User: The target is a DUF3572 family protein from an unclassified Methylobacterium: MNRKSLQDDGSTRATAADHNLAVDVLGWMVADEDRLFPFLNATGLSPEDVRASLSDPAFLVGVLDHVMGDEPVLLACAQGLDIKPERIAAAWRRLSPQQSDEF
The starting design is an 87-residue minibinder: SSEEIEELEEKFDEVLRRARERGGLSAEELRELLRLIRRVAERSGSPEAVRRLARRFFRELFLEGGDEVGEVVESFIRSIERAARRR

Co-folded model of the target and the binder:
């Protein structure tokens, strides 16, 4: 019996891998102005606000919120990172201030 | 060509210098820096050239990032290179 999915046992606690995924989503979004500027416009952030935001954990959650709120963006992000969209959704749930893994 | 890459890097340096003198990046400068990095990625075929510019870009964009700057840079490069291959 092959049980290599030990890591997908789904900790309800955020992990370093979830944080690293949020960083990957950020890098993906910044790499294309057509992805970055809609995020800045939707949030009202200026480029100066972005300069302060990497040190703010809430910023990474905000990046994931934006992606999760737009299915075409979520699917494009998953494809760009070569992962399943469910992995992004899981990281988003675990990193969000709410502990909402009731789904 | 290497002359074309040098010209793109010189434009990058100039935009970044002006932003530093003013104490921040404008939206137009942010767009221009991103476009220049993408053009270098398309023309050079060298991940080293792209990485060099991306490091400078993210250090200017995020004043203090520590180890996270390196992680964002690598993720950014992967995204730039994948986008350059897609139509």
């Amino acid at each position: 019996m092959n049980r290599k999915s030990l890591q997908d046992d789904g900790s309800t606690r955020a992990t370093a891998a979830d944080h690293n995924l949020a960083v990957d989503v950020l890098g993906w979004m910044v790499a294309d102005e057509d992805r970055l500027f809609p995020f800045l416009n939707a949030t009202g952030l200026s480029p100066e606000d972005v300069r302060a935001s990497l040190s703010d954990p809430a910023f990474l959650v905000g990046v994931l919120d934006h992606v999760m709120g737009d299915e075409p963006v979520l699917l494009a992000c998953a494809q760009g990172l070569d992962i399943k969209p469910e992995r992004i959704a899981a990281a988003w749930r675990r990193l969000s201030p709410q502990q909402s893994d009731e789904f | 060509s290497s002359e074309e890459i040098e010209e793109l890097e010189e434009k990058f340096d100039e935009v970044l210098r002006r932003a530093r003198e003013r104490g921040g990046l404008s939206a137009e400068e942010l767009r221009e820096l991103l476009r220049l990095i993408r053009r270098v990625a398309e023309r050079s075929g060298s991940p080293e050239a792209v990485r060099r510019l991306a490091r400078r870009f993210f250090r200017e964009l995020f004043l203090e990032g520590g180890d996270e700057v390196g992680e964002v840079v690598e993720s950014f490069i992967r995204s730039i290179e994948r986008a350059a291959r897609r139509r």
Where do they meet?

Expert: Binder helices 2, 3 and 4 cover a mostly helical site. The target's L26, V30, L36, F37, P47, V50 and L54 form a nonpolar patch, bordered by its H19, D24, E33 and R51. All structures and binding effects here are computed, not measured. Substitutions always refer to the binder, and the reference is the best design so far.

User: What does G23E+S79G do? G23 has no steady contact, and S79 packs against target W28.

Expert: It gives a large predicted loss. E23 only grazes target R51, and G79 loses W28. Glycine may also destabilize helix 4.

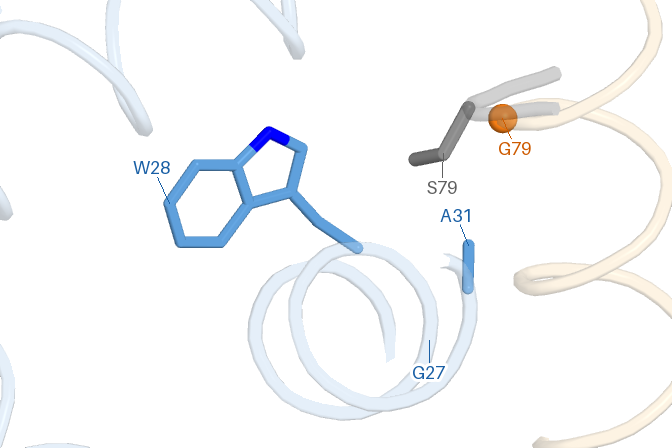
S79G near target G27, W28 and A31, with the old side chain gray, the new one orange and target residues blue. In every panel, a dashed line is a polar contact in that particular model; the text counts only contacts that most of the models share.

User: And E60Y+L63Y+S75E? E60 has no steady partner, L63 lies against target R51, and S75 hydrogen-bonds to target D24's backbone.

Expert: This candidate underperforms badly in silico, with no reliable binding geometry. E75 might repel target D24, but that is conjecture.

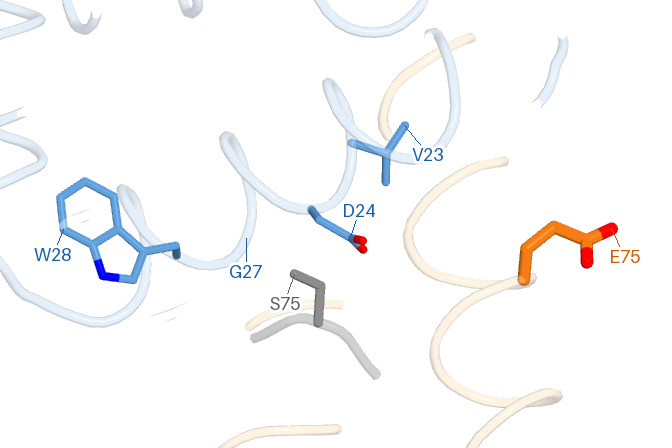
S75E overlaid on the earlier pose, near target V23, D24, G27 and W28.

User: What about L25M+F57E+L63I+R82S? The old residues respectively brush target P47, pack on V30, pack on R51 and bond to G80's backbone.

Expert: The predicted loss is large, and the complex is too uncertain to read. Placing charged E57 against nonpolar target V30 is a plausible cause.

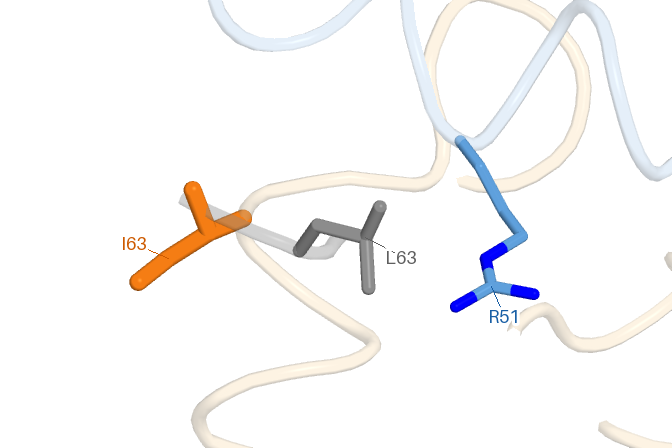
L63I overlaid on the earlier pose, near target R51.

User: How does A27S+L63G+E68D fare? A27 grazes target F37 and P47, L63 meets target R51, and E68 hydrogen-bonds to target H19.

Expert: It is predicted to strengthen binding and becomes the reference. S27 packs on target F37, while the shorter D68 keeps the H19 bond and adds target V23. G63 mostly gives up R51, though glycine may suit this loop. The credit cannot be divided.

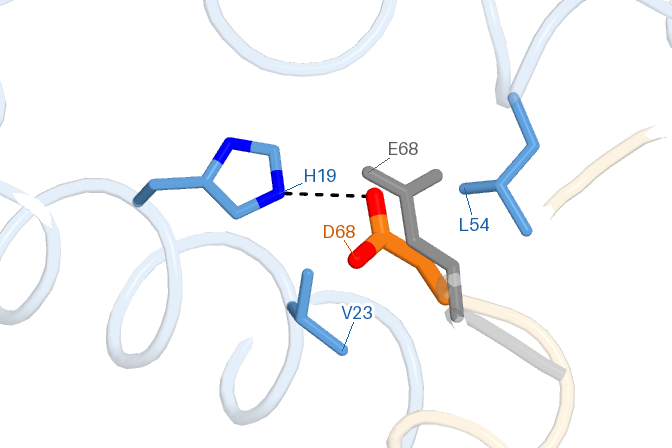
E68D near target H19, V23 and L54.

User: And L25F+L30S+E60S? L30 packs against target L36, F37 and P47, while L25 and E60 make only glancing contacts.

Expert: A large predicted loss follows, without a dependable pose. Serine is probably too small and polar to cover the patch beneath L30.

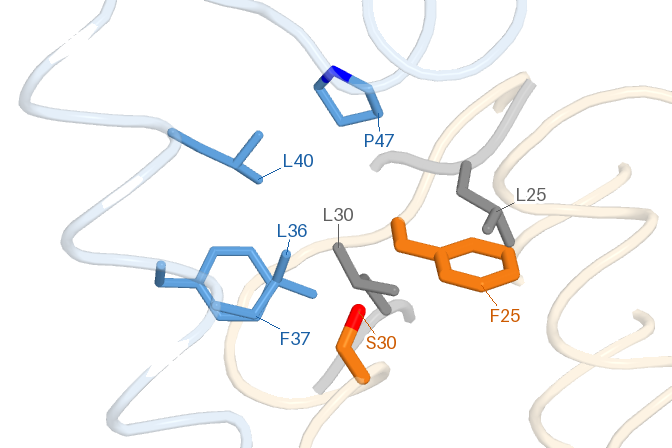
L30S and L25F near target L36, F37, L40 and P47.

User: What happens with L61F+D67E+E71R? L61 rests on target V50, D67 has no steady contact, and E71 skims target N20 and V23.

Expert: The candidate outperforms in silico, so all three carry forward. F61 spans target P47 and V50. R71 forms a salt bridge with target D24, bonds to N20's backbone and packs on V23, while E67 stays unengaged. Wider nonpolar coverage and complementary charge could both contribute.

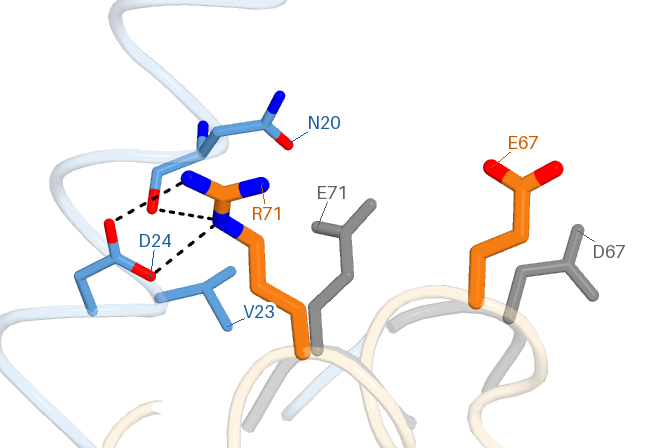
E71R and D67E near target N20, V23 and D24.

User: How about L34W+R38H+E60D+S79A? L34 and R38 lightly touch the target around V30 and A31, E60 has a backbone hydrogen bond with target R51, and S79 meets target W28.

Expert: These are predicted to weaken binding greatly. W34 packs on target V30, D32, E33 and L36, H38 bonds to target A31's backbone, and A79 keeps W28. D60 loses its R51 bond, but the contacts hardly explain so large a drop.

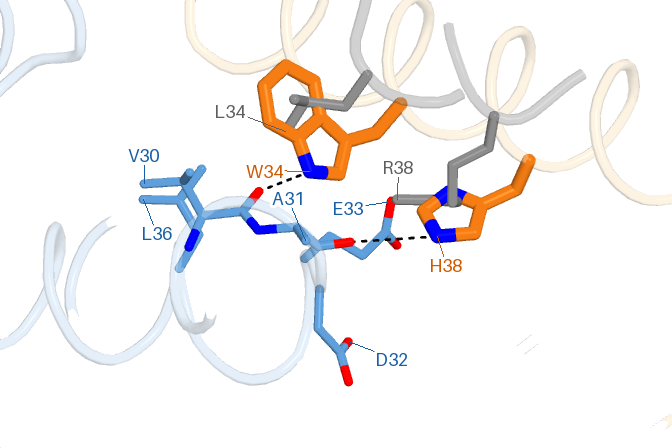
L34W and R38H near target V30, A31, D32, E33 and L36.

User: And L34F+F57L+F61W+F62Y? L34 grazes target V30 and L36, F57 packs on V30, F61 on P47 and V50, and F62 on L26, V50 and L54.

Expert: The result is a large predicted loss. F34 packs on target V30 and L36, and W61 bonds to target P47's backbone. However, L57 leaves target V30, and Y62 and binder V72 both lose target L26. The bulkier rings may disrupt the central packing.

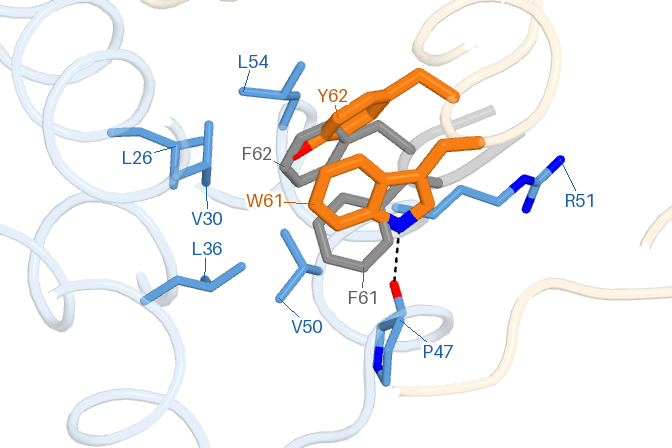
F61W and F62Y near target L26, V30, P47, V50, R51 and L54.

User: What of R35Y+E60T+D68A? Binder R35 pairs with target E33, while E60 and D68 bond to target R51 and H19.

Expert: This one underperforms in silico. All three polar links disappear, a likely reason, although A68 retains contact with target L54. Binder F61 also slips off target P47 and V50.

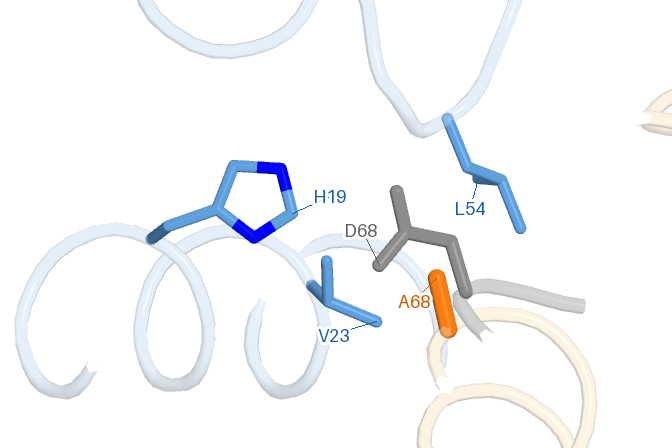
D68A near target H19, V23 and L54.

User: And L25Q+E60I+F76I? L25 packs on target P47 and has a backbone bond with E48, E60 bonds to target R51, and F76 covers target G27, V30 and A31.

Expert: Predicted binding weakens sharply. Q25 only packs on target E48, and I60 loses the R51 bond. I76 keeps the same neighbors but may fill the shallow surface less well than a flat ring.

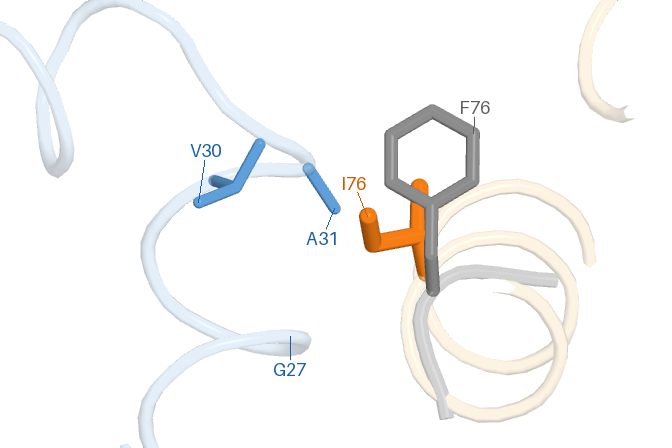
F76I near target G27, V30 and A31.

User: What does G23P+F62L+F76R do? G23 brushes target E48, F62 packs on target L26, V50 and L54, and F76 covers target V30 and its neighbors.

Expert: It brings a large predicted loss and no trustworthy pose. Arginine on that nonpolar surface is a reasonable suspect, as is proline constraining the loop.

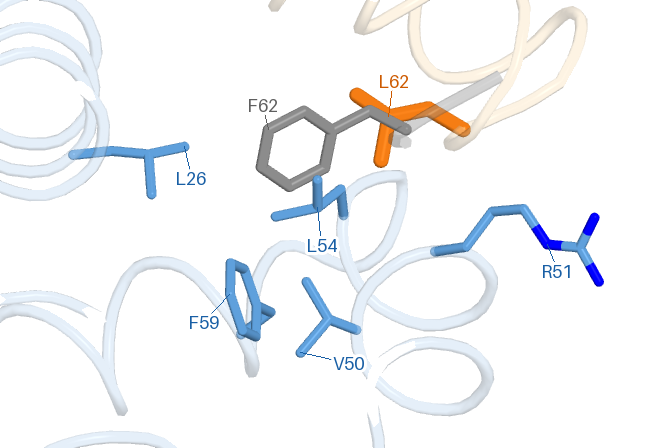
F62L near target L26, V50, R51 and L54.

User: How does L25M+F61L+D68E+R71D compare? L25 and F61 both meet target P47, D68 bonds to target H19, and R71 pairs with target D24.

Expert: Predicted binding is essentially unchanged, so the reference stays. L61 and E68 keep their predecessors' contacts, M25 loosens, and D71 loses the salt bridge. That bridge may be dispensable, or a new backbone bond between binder F62 and target A52 may compensate.

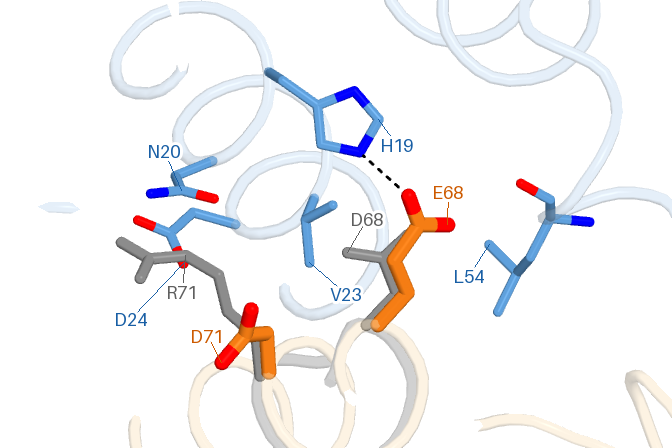
D68E and R71D near target H19, N20, V23, D24 and L54.

User: And R31A+D68N+R82T? R31 pairs with target E33 and packs on F37, D68 bonds to target H19, and R82 skims target Q79 and G80.

Expert: The combination is predicted to weaken binding. A31 on the binder loses the salt bridge, N68 trades H19 for target L54's backbone, and T82 disengages. The charged residues at binder 31 and 68 may be worth keeping.

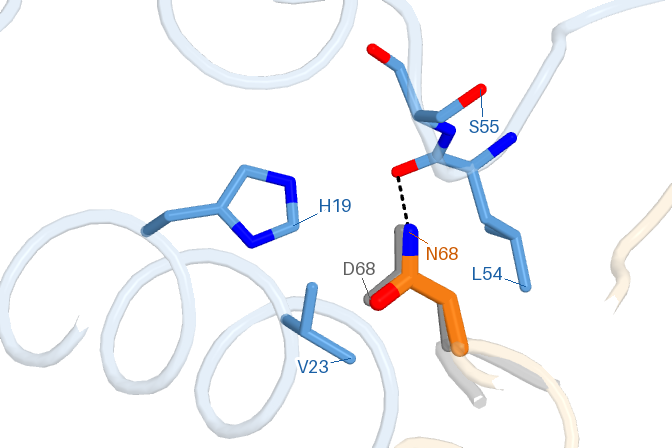
D68N near target H19, V23, L54 and S55.

User: What about G63A+V72K? G63 grazes target R51, and V72 sits on target L26.

Expert: The candidate underperforms severely in silico, and its placement is uncertain. Lysine would bring charge into a nonpolar contact, and alanine may restrict the loop.

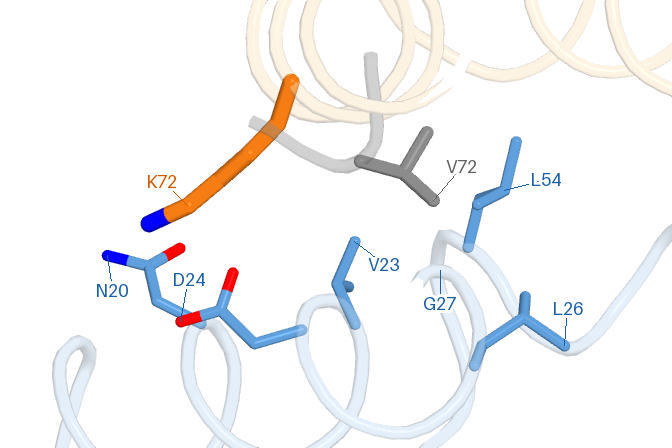
V72K near target V23, D24, L26, G27 and L54.

User: And L30E+S79I? L30 covers target L36, F37 and P47, and S79 touches target W28.

Expert: The predicted loss is large, with no credible pose. As with L30S, a polar residue replaces leucine, suggesting that this patch needs a hydrophobic partner, though neither substitution appears alone.

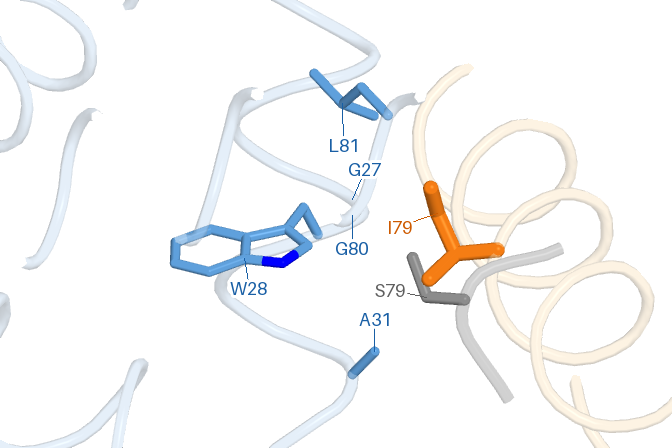
S79I near target G27, W28, A31, G80 and L81.

User: How does L25M+R82K do? L25 contacts target P47 and E48, while R82 only brushes target Q79 and G80.

Expert: It yields a predicted gain and becomes the reference. K82 hydrogen-bonds to target G80's backbone, whereas M25 makes looser contacts than leucine. The lysine offers the more visible explanation, but is not isolated.

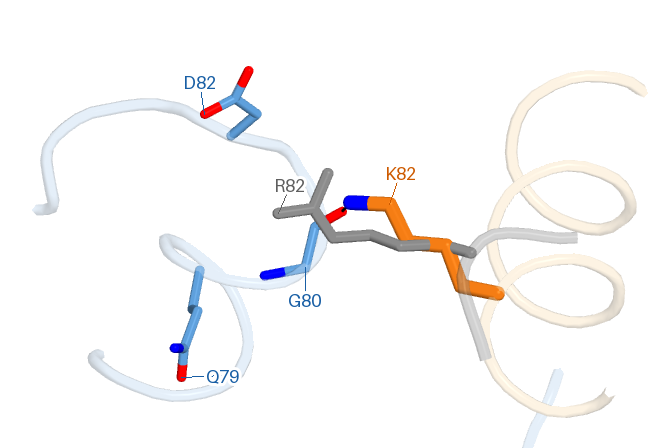
R82K near target Q79, G80 and D82.

User: And V72Y+S75V+S79Q? V72 sits on target L26, S75 bonds to the backbone of target D24 and W28, and S79 contacts target W28 and R35.

Expert: Together they are predicted to weaken binding substantially. Y72 spreads over target V23, L26 and G27, V75 packs on target D24, W28 and L81, and Q79 bonds to target W28 and G80. But the links to target H19 from D68 and to E33 from R31 vanish, perhaps because tyrosine displaces the binder.

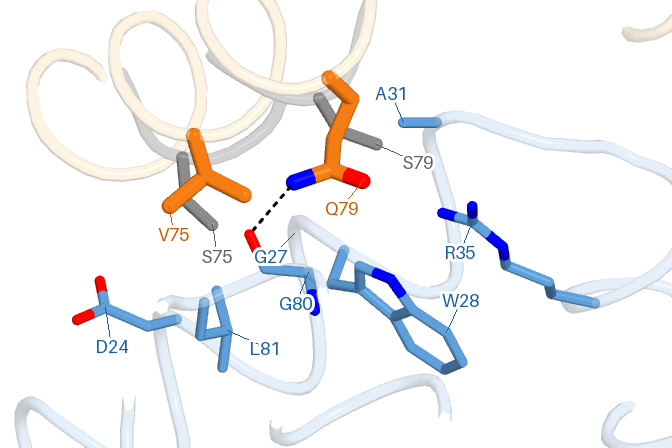
S75V and S79Q near target D24, G27, W28, G80 and L81.

User: What about R71A+V72F+F76N+R78W? R71 pairs with target D24, V72 packs on target L26, F76 covers target V30, and R78 bonds to target L81's backbone.

Expert: A large predicted loss results, and no pose is convincing. A ring at 72 may crowd the interface, while N76 removes nonpolar coverage.

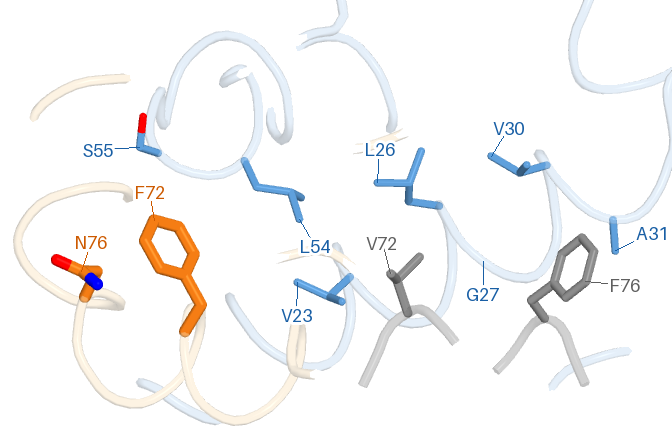
V72F and F76N overlaid on the earlier pose, near target V23, L26, G27, V30 and A31.

User: And R38K+F62L+S75V+S79Q? R38 has no steady contact, F62 packs around target L26, and the serines contact target D24 and W28.

Expert: This candidate outperforms in silico and becomes the reference. K38 grazes target A31, and L62 keeps target L26 and the A52 backbone bond. V75 packs on target D24 and G27, and Q79 packs on target W28 and A31 and bonds to G80's backbone. Binder F61 also reaches target L36. F62L, S75V and S79Q all appeared in earlier losses, which now point more toward their companions, especially V72Y and G23P or F76R.

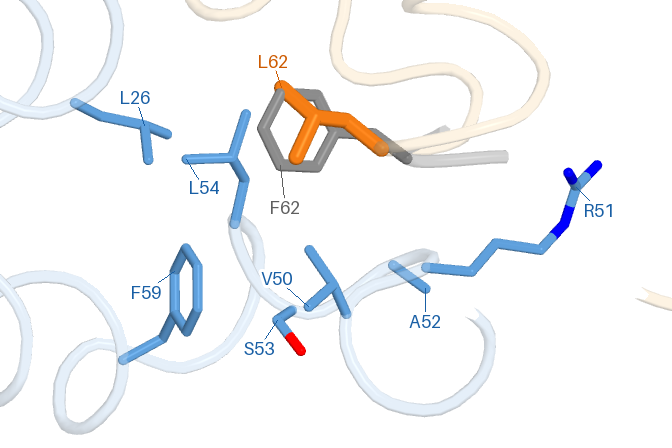
F62L near target L26, V50, R51, A52 and L54.

User: Which design is best overall?

Expert: That one, with a large predicted gain over the start and a confidently modelled interface. It carries L25M+A27S+R38K+L61F+F62L+L63G+D67E+E68D+E71R+S75V+S79Q+R82K.
Its sequence is: SSEEIEELEEKFDEVLRRARERGGMSSEELRELLRLIKRVAERSGSPEAVRRLARRFFREFLGEGGEDVGRVVEVFIRQIEKAARRR

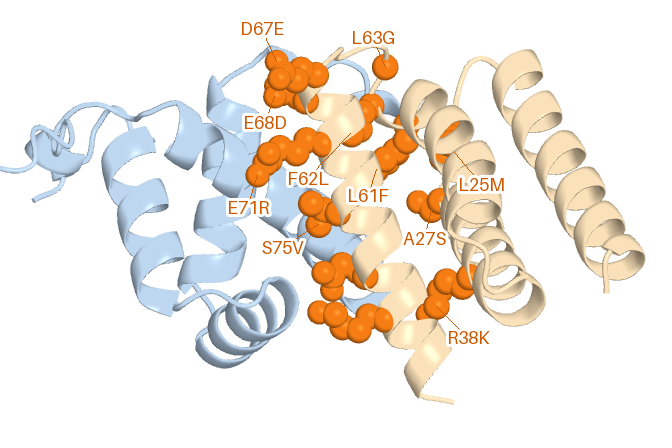
The final complex, with the target pale blue, the binder pale orange and side chains that differ from the start as orange spheres.

User: What does this target want from a binder?

Expert: The predictions favor a closely fitted hydrophobic center, though every inference rests on combined substitutions. That means binder L30 against target L36, F37 and P47, and phenylalanines at binder 57, 58 and 76 around target V30. Phenylalanine or leucine suits binder 61 and 62, with compact V72 on target L26.

At the rim, they favor binder R31 and R35 facing target E33, E60 beside target R51, and an acid at 68 for target H19. Binder R71 complements target D24 but appears replaceable. The favored helix 4 also has V75 over target G27, with Q79 and K82 bonding to target G80's backbone, and the preceding loop has G63.

They disfavor polar or charged side chains at binder 30, 57, 72 and 76, and aromatic rings at 34 and 72, where extra contacts can accompany weaker predicted binding.